Computed edits to a nanobody against the thiamine biosynthesis protein ThiS

The target is ThiS from Streptomycetaceae, a small sulfur-carrier protein of thiamine biosynthesis; the sequence used here may be one domain of it.

Target sequence: MTSTVPTRRGPQEGPVRVSVNGEPRLVPPGLSLAALVADLTTASCGVAAALNEAVVPRGQWETTVLGDGDRVEVLTAVQGG

The binder is a nanobody of 124 residues, a single antibody domain that reaches its target mainly through three loops, CDR1, CDR2 and CDR3.

Starting nanobody sequence: QVQLQESGGGLVQAGGSLRLSCAASGRTSSIKSVGWFRQAPGKEREFVATVNLVFGFEVYADFVKGRFTLSRDNAKNMVYLQMNSLKPEDTAVYYCGALRRIFTSETPSQYDYWGQGTQVTVSS

Backbone model:
Amino acid sequence: MTSTVPTRRGPQEGPVRVSVNGEPRLVPPGLSLAALVADLTTASCGVAAALNEAVVPRGQWETTVLGDGDRVEVLTAVQGG
Amino acid sequence: QVQLQESGGGLVQAGGSLRLSCAASGRTSSIKSVGWFRQAPGKEREFVATVNLVFGFEVYADFVKGRFTLSRDNAKNMVYLQMNSLKPEDTAVYYCGALRRIFTSETPSQYDYWGQGTQVTVSS
């Protein structure tokens, strides 16, 4: 019945653990960077995303799948603030 | 804008069972994850379990060890926590929280809305 804690190797038995702008989050397996960004902001432009300290071009967001331990940074060019 | 209300707590003997309910009202379409947390006197709020309502995945704290099970009734905007094999150390106020994101979290500070809590007391 009781299983070991999820491992970070191979296919996930449950949700994937990532960080988003420095905060730990639990996401479903197979979630794309595009889906995460769309959830975080409604802006259609002026949004940049990085994965593990590497900028991901916008054309690749839909094909970039989040994995366990990934570090995501999402920046928006909002007015001030 | 969203109100959460826990119910189903009470006094139960060790080994017994309770089912907690988290009822959501108001603008419930914005709720994408629900989490259960507990707080014993003098302790910080501790993660118990969470469900993401969009993708259907669930996460349980290690101490749960299969004793607690999440379920839901989307038509009634209800999330349930079935607690079996209760132990005296499960004694706490249980809170449900709601999160407006497609991800979920084990961290209480990430939740947007909270209920007022329901007391669970497990006697030996």
């Amino acid at each position: 019945m009781t299983s070991t804690v999820p491992t970070r190797r191979g296919p996930q038995e449950g949700p994937v653990r990532v960080s988003v702008n420095g905060e730990p989050r639990l996401v479903p397996p197979g979630l794309s960077l595009a889906a995460l960004v769309a959830d975080l902001t409604t802006a259609s432009c002026g949004v940049a995303a990085a994965l593990n300290e590497a900028v991901v071009p916008r054309g690749q967001w839909e094909t970039t799948v989040l994995g366990d331990g990934d570090r995501v940074e999402v920046l928006t060019a909002v007015q001030g603030g | 804008q969203v109100q959460l209300q826990e119910s189903g707590g009470g006094l139960v003997q060790a080994g017994g069972s309770l089912r907690l309910s988290c009822a959501a009202s108001g603008r419930t379409s914005s709720i994408k994850s629900v989490g259960w947390f507990r707080q014993a006197p003098g302790k910080e709020r501790e993660f118990v379990a969470t469900v993401n309502l969009v993708f259907g995945f669930e996460v349980y704290a290690d101490f749960v060890k299969g004793r607690f099970t999440l379920s839901r009734d989307n038509a009634k905007n209800m999330v349930y926590l079935q607690m079996n094999s209760l132990k005296p150390e499960d004694t706490a106020v249980y809170y449900c929280g709601a999160l407006r994101r497609i991800f979920t979290s084990e961290t209480p500070s990430q939740y947007d809305y909270w209920g007022q809590g329901t007391q669970v007391t497990v006697s030996s």

Numbering is sequential along each chain and does not follow an antibody scheme. Both the complexes and the rankings below come from computational modeling, and nothing has been measured.

The site on the target combines three kinds of surface. Strand residues R17, E23, R25, L26 and V27 supply charge and a greasy strip. Loop residues P15, P28 and L31 add a nonpolar edge. Helix residues A35, L36, D39 and L40 form a mostly nonpolar patch with one acid. In the starting model, CDR2 covers the prolines and the strip, while CDR3 runs from the helix back along the strands. Each trial applies its edit to the incumbent, the best design so far, which at first is the starting nanobody.

Trial 1. The edit F103M, in CDR3, ranks higher than the starting design and becomes the incumbent. F103 lies against the target's R25, L36 and L40. M103 keeps all three, adds V27 and D39, and gains a hydrogen bond from its own backbone to D39. There are costs elsewhere: binder K32 loses its salt bridge with D39, and F55 and I102 both leave L31. A likely reason for the net gain is that methionine, flexible and nonpolar, fits this mixed patch more fully than a rigid ring.

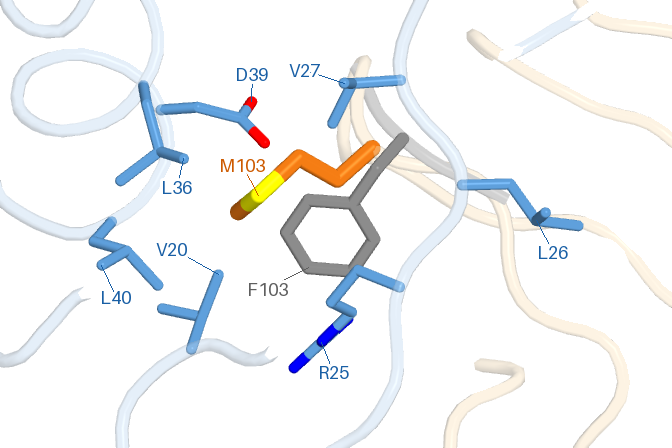
F103M, with the old side chain in gray, the new one in orange and target residues, including R25, L36, D39 and L40, in blue. Dashes in these pictures mark polar contacts in a single prediction; a bond that most other predictions lack is treated as absent in the text.

Trial 2. With F55L, in CDR2, predicted binding is far weaker, and the F103M design remains the incumbent. F55 sits against the target's P28, and L55 still touches it. The recorded loss is next door, where binder F57 gives up its contact with L26. Leucine is smaller than phenylalanine and has no aromatic ring, which probably makes it a poorer partner for this proline edge.

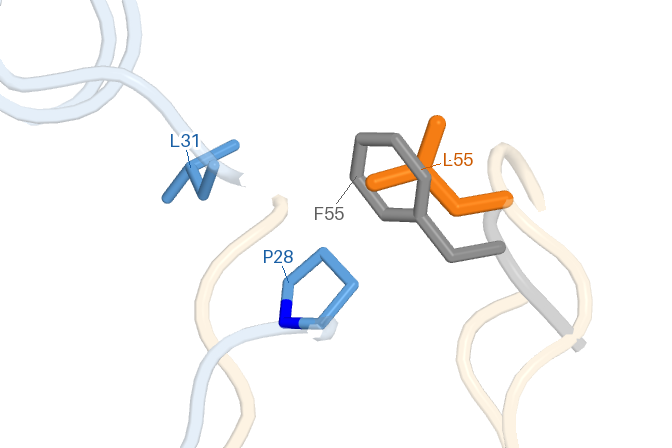
F55L, drawn with target residues P28 and L31.

Trial 3. T104D, in CDR3, ranks higher than the incumbent and replaces it, so F103M/T104D is carried forward. T104 pairs backbone to backbone with the target's L26 through a hydrogen bond and also rests against that residue. D104 does exactly the same. The edit swaps a neutral polar side chain for an acidic one, but the listed contacts do not show why that helps.

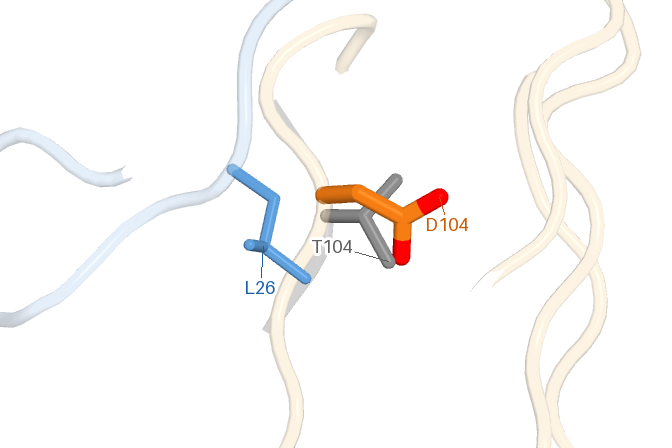
T104D, drawn with target residue L26.

Trial 4. F57A, in CDR2, ranks far lower, and the incumbent stays. F57 spans the target's P15, L26, V27 and P28, joining the proline edge to the greasy strip. A57 makes no lasting contact with the target at all. The simplest inference is size: a single methyl group is too small to fill the space that the ring occupies.

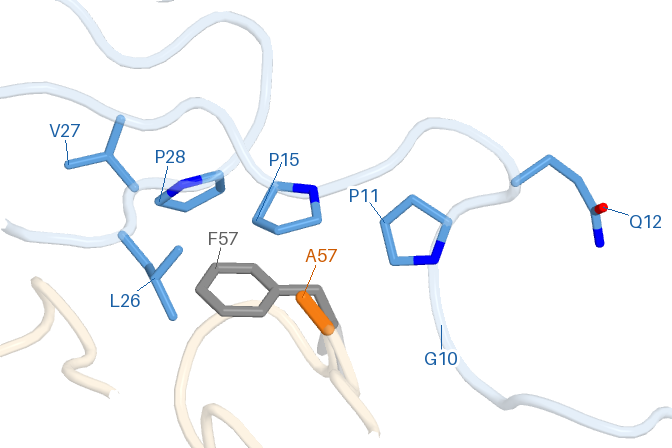
F57A, drawn with target residues including P15, L26, V27 and P28.

Trial 5. G56A, the CDR2 position between the two phenylalanines, leaves the ranking about level, so the incumbent is kept. Neither G56 nor A56 makes a lasting contact with the target. The extra methyl group is small and nonpolar, and it apparently neither disturbs the neighboring rings nor finds anything to hold.

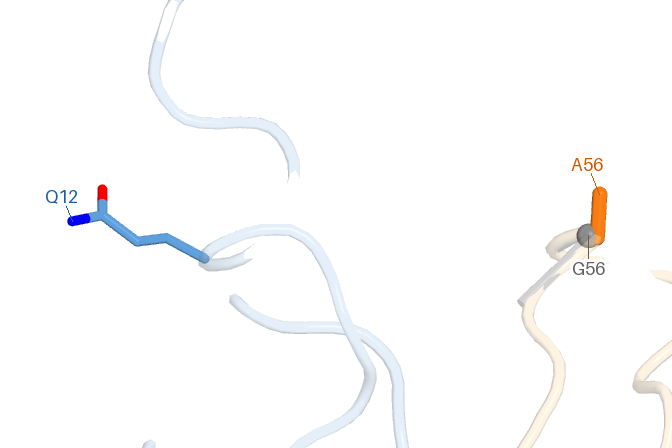
G56A, drawn with target residue Q12.

Trial 6. F57M, in CDR2, ranks lower than the incumbent, which is retained. On paper little changes: M57 touches the same four target residues as F57, namely P15, L26, V27 and P28. The contact list therefore does not account for the drop. One possibility is that methionine, though long and nonpolar, lacks the flat aromatic face that suits prolines.

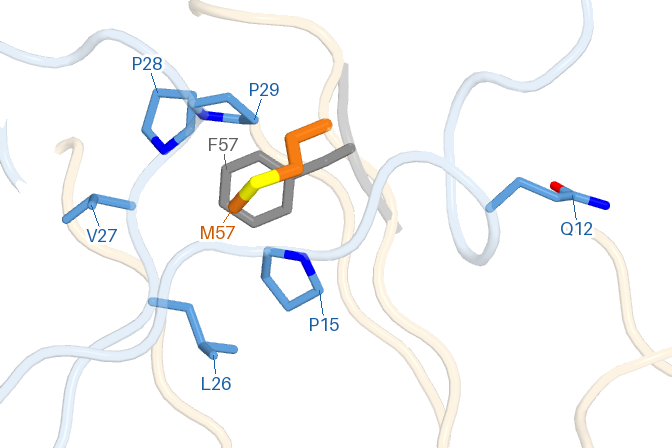
F57M, drawn with target residues including P15, L26, V27 and P28.

Trial 7. Predicted binding is weaker with F57L, in CDR2, and the incumbent does not change. Where F57 reaches P15, L26, V27 and P28 on the target, L57 holds only P15. Leucine is nonpolar like phenylalanine, but it is shorter and has no ring, so it probably cannot cover both the proline edge and the strip.

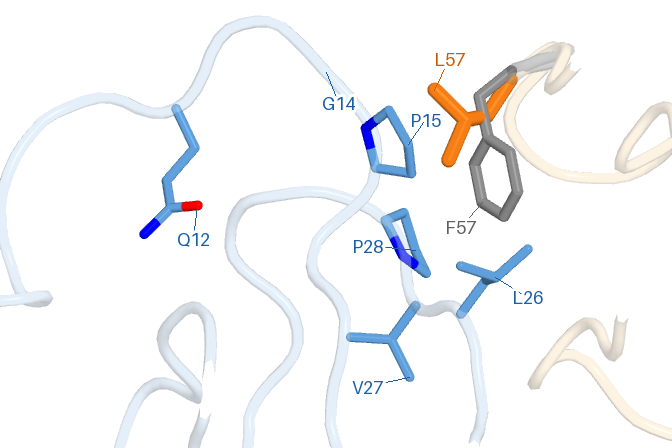
F57L, drawn with target residues including P15, L26, V27 and P28.

Trial 8. I102Y, in CDR3, ranks far lower, leaving the incumbent in place. I102 rests against the target's D39, and its backbone hydrogen-bonds to the same residue. Y102 keeps both interactions, touches L31 as well, and forms a side-chain hydrogen bond to the backbone of A35. More contacts thus accompany a much poorer ranking. The larger ring may be costly to accommodate here, though the contacts do not prove it.

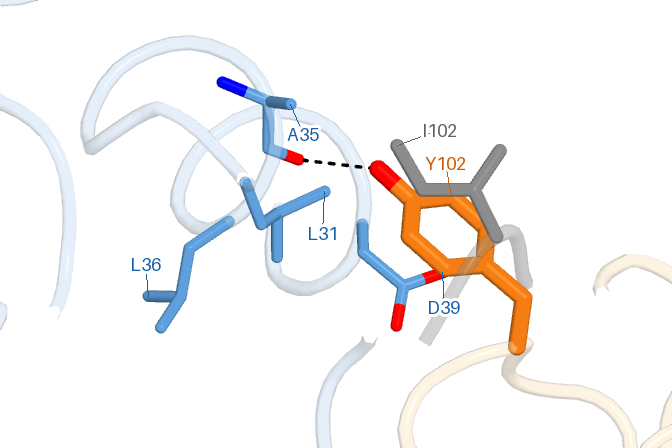
I102Y, drawn with target residues L31, A35, L36 and D39.

Trial 9. F55L, in CDR2, is tried again, now with D104 present, and once more it ranks far lower; the incumbent stands. In this background F55 touches both P28 and L31 on the target, while L55 keeps only P28. The smaller, non-aromatic side chain probably covers less of this loop, an explanation that also fits the first test of the edit.

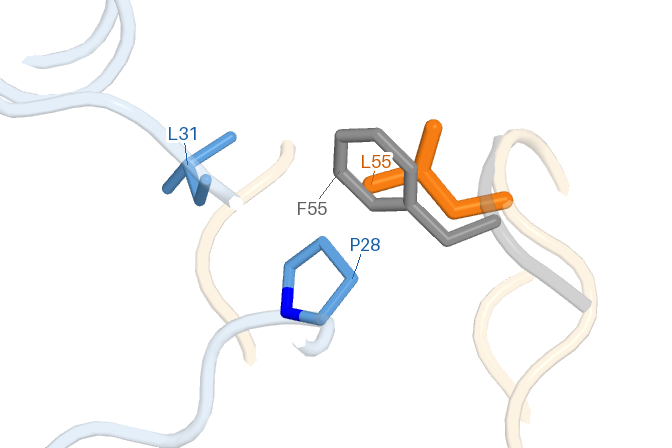
F55L in the F103M/T104D background, drawn with target residues P28 and L31.

Trial 10. R101H, in CDR3, ranks about the same as the incumbent, which is kept. R101 touches the target's D39 and L40 but lies near R25, which carries the same positive charge. H101 gives up L40 and hydrogen-bonds through its side chain to the backbone of D39. A plausible reading is that the lost contact is offset by the new bond and by less repulsion from R25.

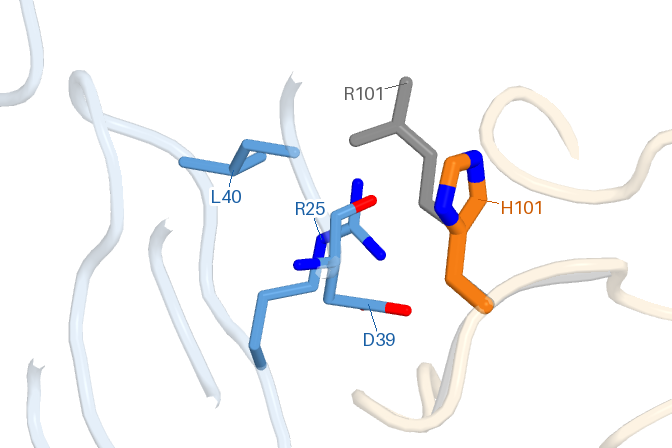
R101H, drawn with target residues R25, D39 and L40.

Trial 11. E106R, in CDR3, makes predicted binding far weaker, and the incumbent remains. E106 forms a salt bridge with the target's R17 and rests against L26. R106 keeps L26 but loses the salt bridge, and the whole binding pose shifts. Charge offers a direct inference: the edit puts a positive side chain where a negative one had been paired with an arginine.

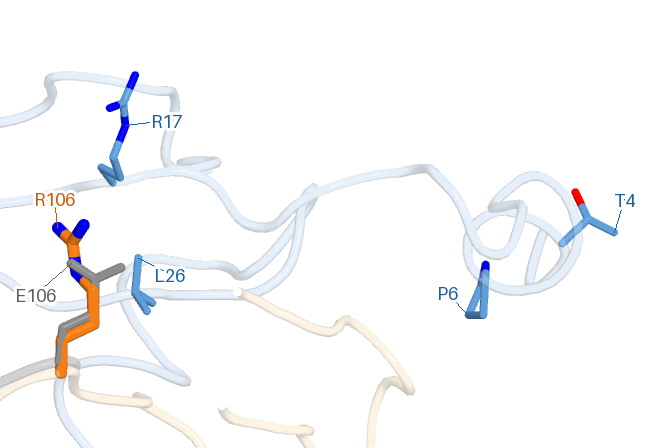
E106R, drawn with target residues T4, P6, R17 and L26.

Trial 12. F57Y, in CDR2, ranks lower, and the incumbent is unchanged. F57 reaches P15, L26, V27 and P28 on the target; Y57 holds the two prolines but loses L26 and V27. The ring is still there, so aromaticity alone is not enough. The added hydroxyl is polar and probably sits poorly beside the greasy strip.

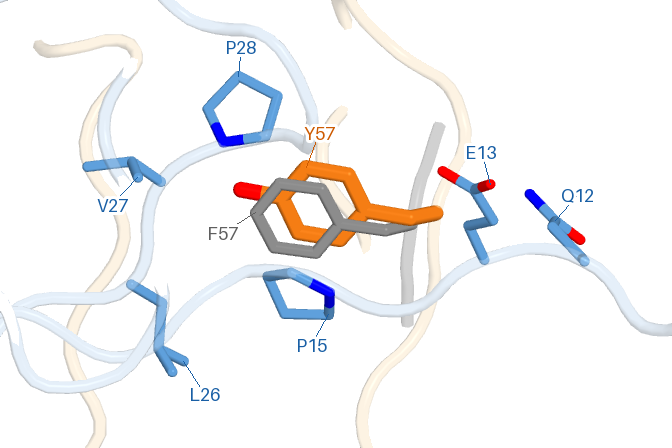
F57Y, drawn with target residues including P15, L26, V27 and P28.

Trial 13. F57G, in CDR2, ranks far lower than the incumbent, which carries on. The four contacts of F57, with P15, L26, V27 and P28, shrink to a faint touch on P15, and the pose shifts. Glycine has no side chain to fill the gap. It also makes the backbone more flexible, which may add to the loss.

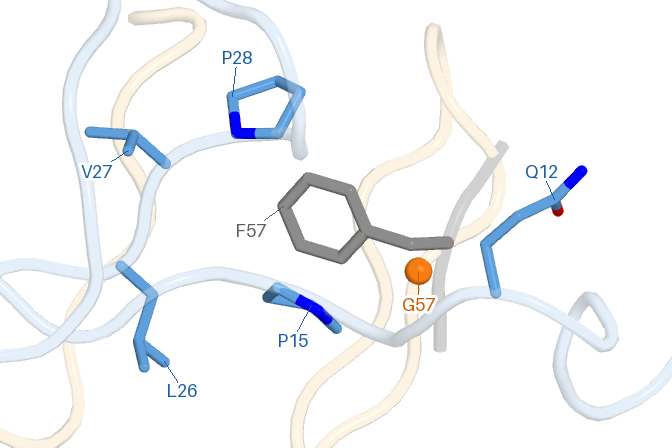
F57G, drawn with target residues Q12, P15, L26, V27 and P28.

Trial 14. E106Y, in CDR3, ranks lower, and the incumbent holds its place. The salt bridge between E106 and the target's R17 disappears. Y106 instead lies against R17, P24 and L26, one residue more than before, but the pose shifts and binder F57 loses V27. Contact with R17 through a neutral ring probably does not replace the attraction of opposite charges.

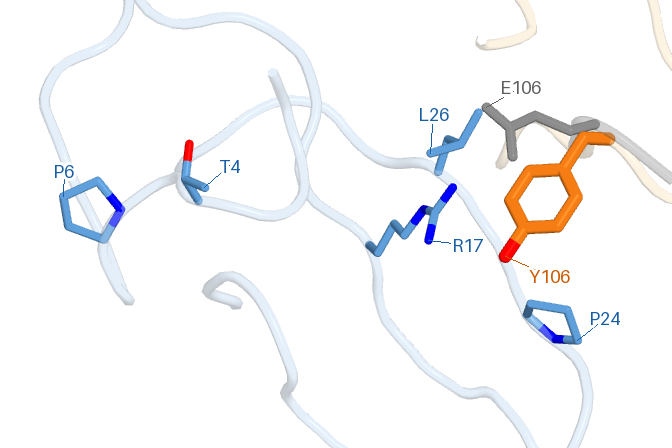
E106Y, drawn with target residues T4, P6, R17, P24 and L26.

Trial 15. I102L, in CDR3, lowers the ranking, so the incumbent is kept. L102 repeats what I102 does, resting against the target's D39 with a backbone hydrogen bond to it. The two side chains have the same atoms and differ only in where they branch. Shape may therefore matter at this position, but the contacts themselves do not explain the result.

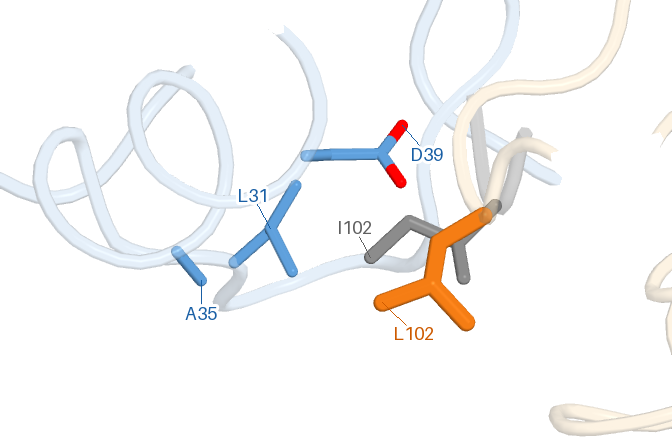
I102L, drawn with target residues L31, A35 and D39.

Trial 16. D104E, in CDR3, ranks far lower, and the incumbent, with D104, stays. E104 keeps the backbone pairing with the target's L26 and the contact with that residue, while binder F57 loses its own contact with L26. Both side chains are acidic, so charge alone cannot be what matters. The longer glutamate may crowd this spot.

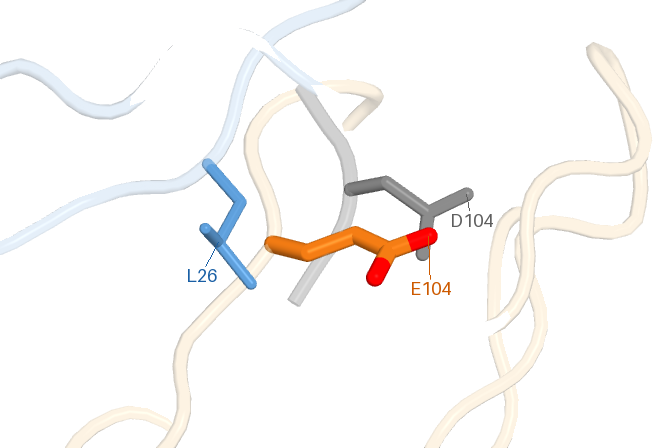
D104E, drawn with target residue L26.

Trial 17. With I102K, in CDR3, predicted binding is far weaker, and the incumbent is retained. K102 still touches the target's D39 and keeps the backbone hydrogen bond to it. A positive side chain beside an acid might look promising, yet no salt bridge appears in the model. Giving up a compact nonpolar side chain for a long charged one probably costs more than it returns.

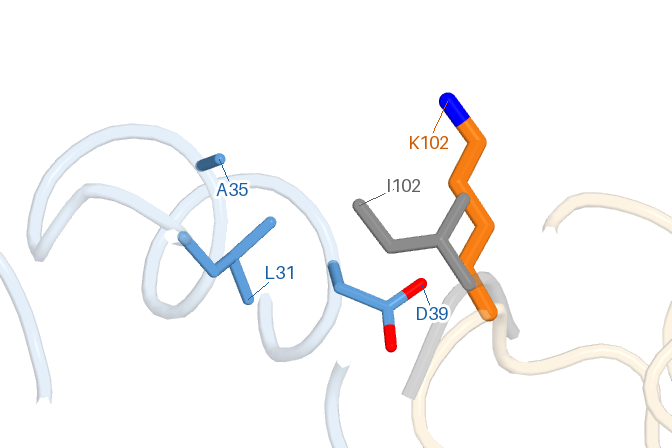
I102K, drawn with target residues L31, A35 and D39.

Trial 18. M103H, in CDR3, ranks far lower, leaving the incumbent as it was. M103 touches R25, V27, L36, D39 and L40 on the target and hydrogen-bonds to D39 through its backbone. H103 keeps only R25, now with a hydrogen bond, and the pose shifts. Binder I102 gains L31, F57 loses L26, and Q110 trades its bond to R25 for one to the backbone of P24. A polar ring probably suits this largely nonpolar patch poorly.

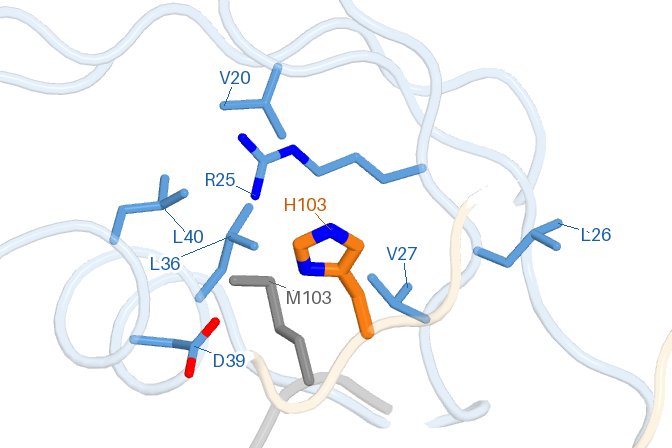
M103H, drawn with target residues including R25, V27, L36, D39 and L40.

Trial 19. M103Y, in CDR3, also ranks far lower, and the incumbent is not replaced. Y103 hydrogen-bonds to the target's R25 and touches R25 and L36, but V27, D39, L40 and the backbone bond to D39 are lost. Nearby, I102 gains L31 while R101 moves away from R25 and D39. One new polar bond probably does not repay the lost nonpolar cover.

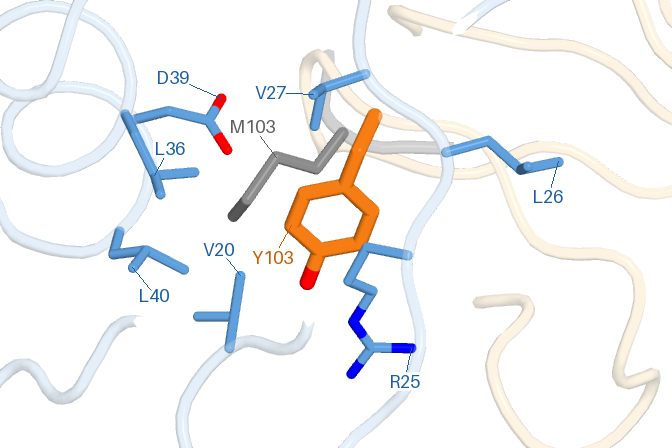
M103Y, drawn with target residues including R25, V27, L36, D39 and L40.

The best design overall is therefore the starting nanobody with F103M/T104D, and it ranks far higher than the start.

Final nanobody sequence: QVQLQESGGGLVQAGGSLRLSCAASGRTSSIKSVGWFRQAPGKEREFVATVNLVFGFEVYADFVKGRFTLSRDNAKNMVYLQMNSLKPEDTAVYYCGALRRIMDSETPSQYDYWGQGTQVTVSS

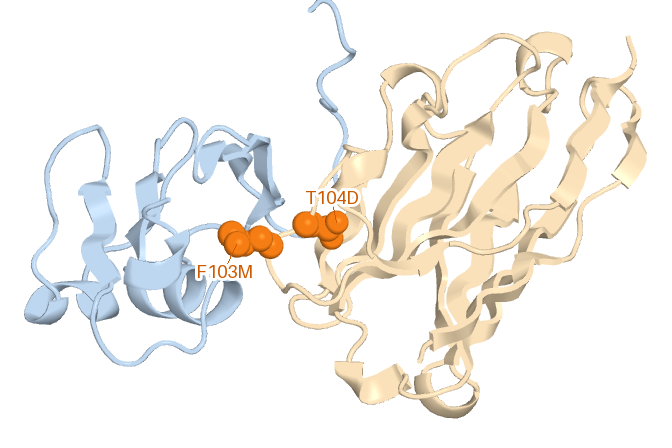
The whole final complex, with the target in pale blue, the binder in pale orange and the side chains that differ from the start as orange spheres.

What this target wants from a binder, as far as the predictions go, is a nonpolar CDR2 anchor and a CDR3 that matches both grease and charge. At 57, they favor phenylalanine over the prolines and the L26/V27 strip: methionine, leucine and tyrosine all rank lower, and alanine and glycine far lower. At 55, phenylalanine is favored over leucine in both backgrounds tested.

In CDR3, position 103 favors flexible, nonpolar methionine over phenylalanine, and polar rings are best avoided. Position 102 favors isoleucine; even leucine ranks lower, and tyrosine and lysine fall much further despite keeping the D39 contacts. Position 106 favors an acid facing R17, with a positive charge the worse of the two replacements tried. Position 104 favors aspartate over both threonine and glutamate, for reasons the contacts leave open. Positions 56 and 101 look tolerant, though each has been tested with only one replacement. V59, which touches P15 and L26, and Q110, which bonds to E23 and R25, also belong to the final interface but are never varied, so their preferences remain unknown.

A broader lesson is that counting contacts is not enough: several edits keep or even add contacts and still rank lower. The predictions favor side chains whose size, polarity and charge all suit the surface they face.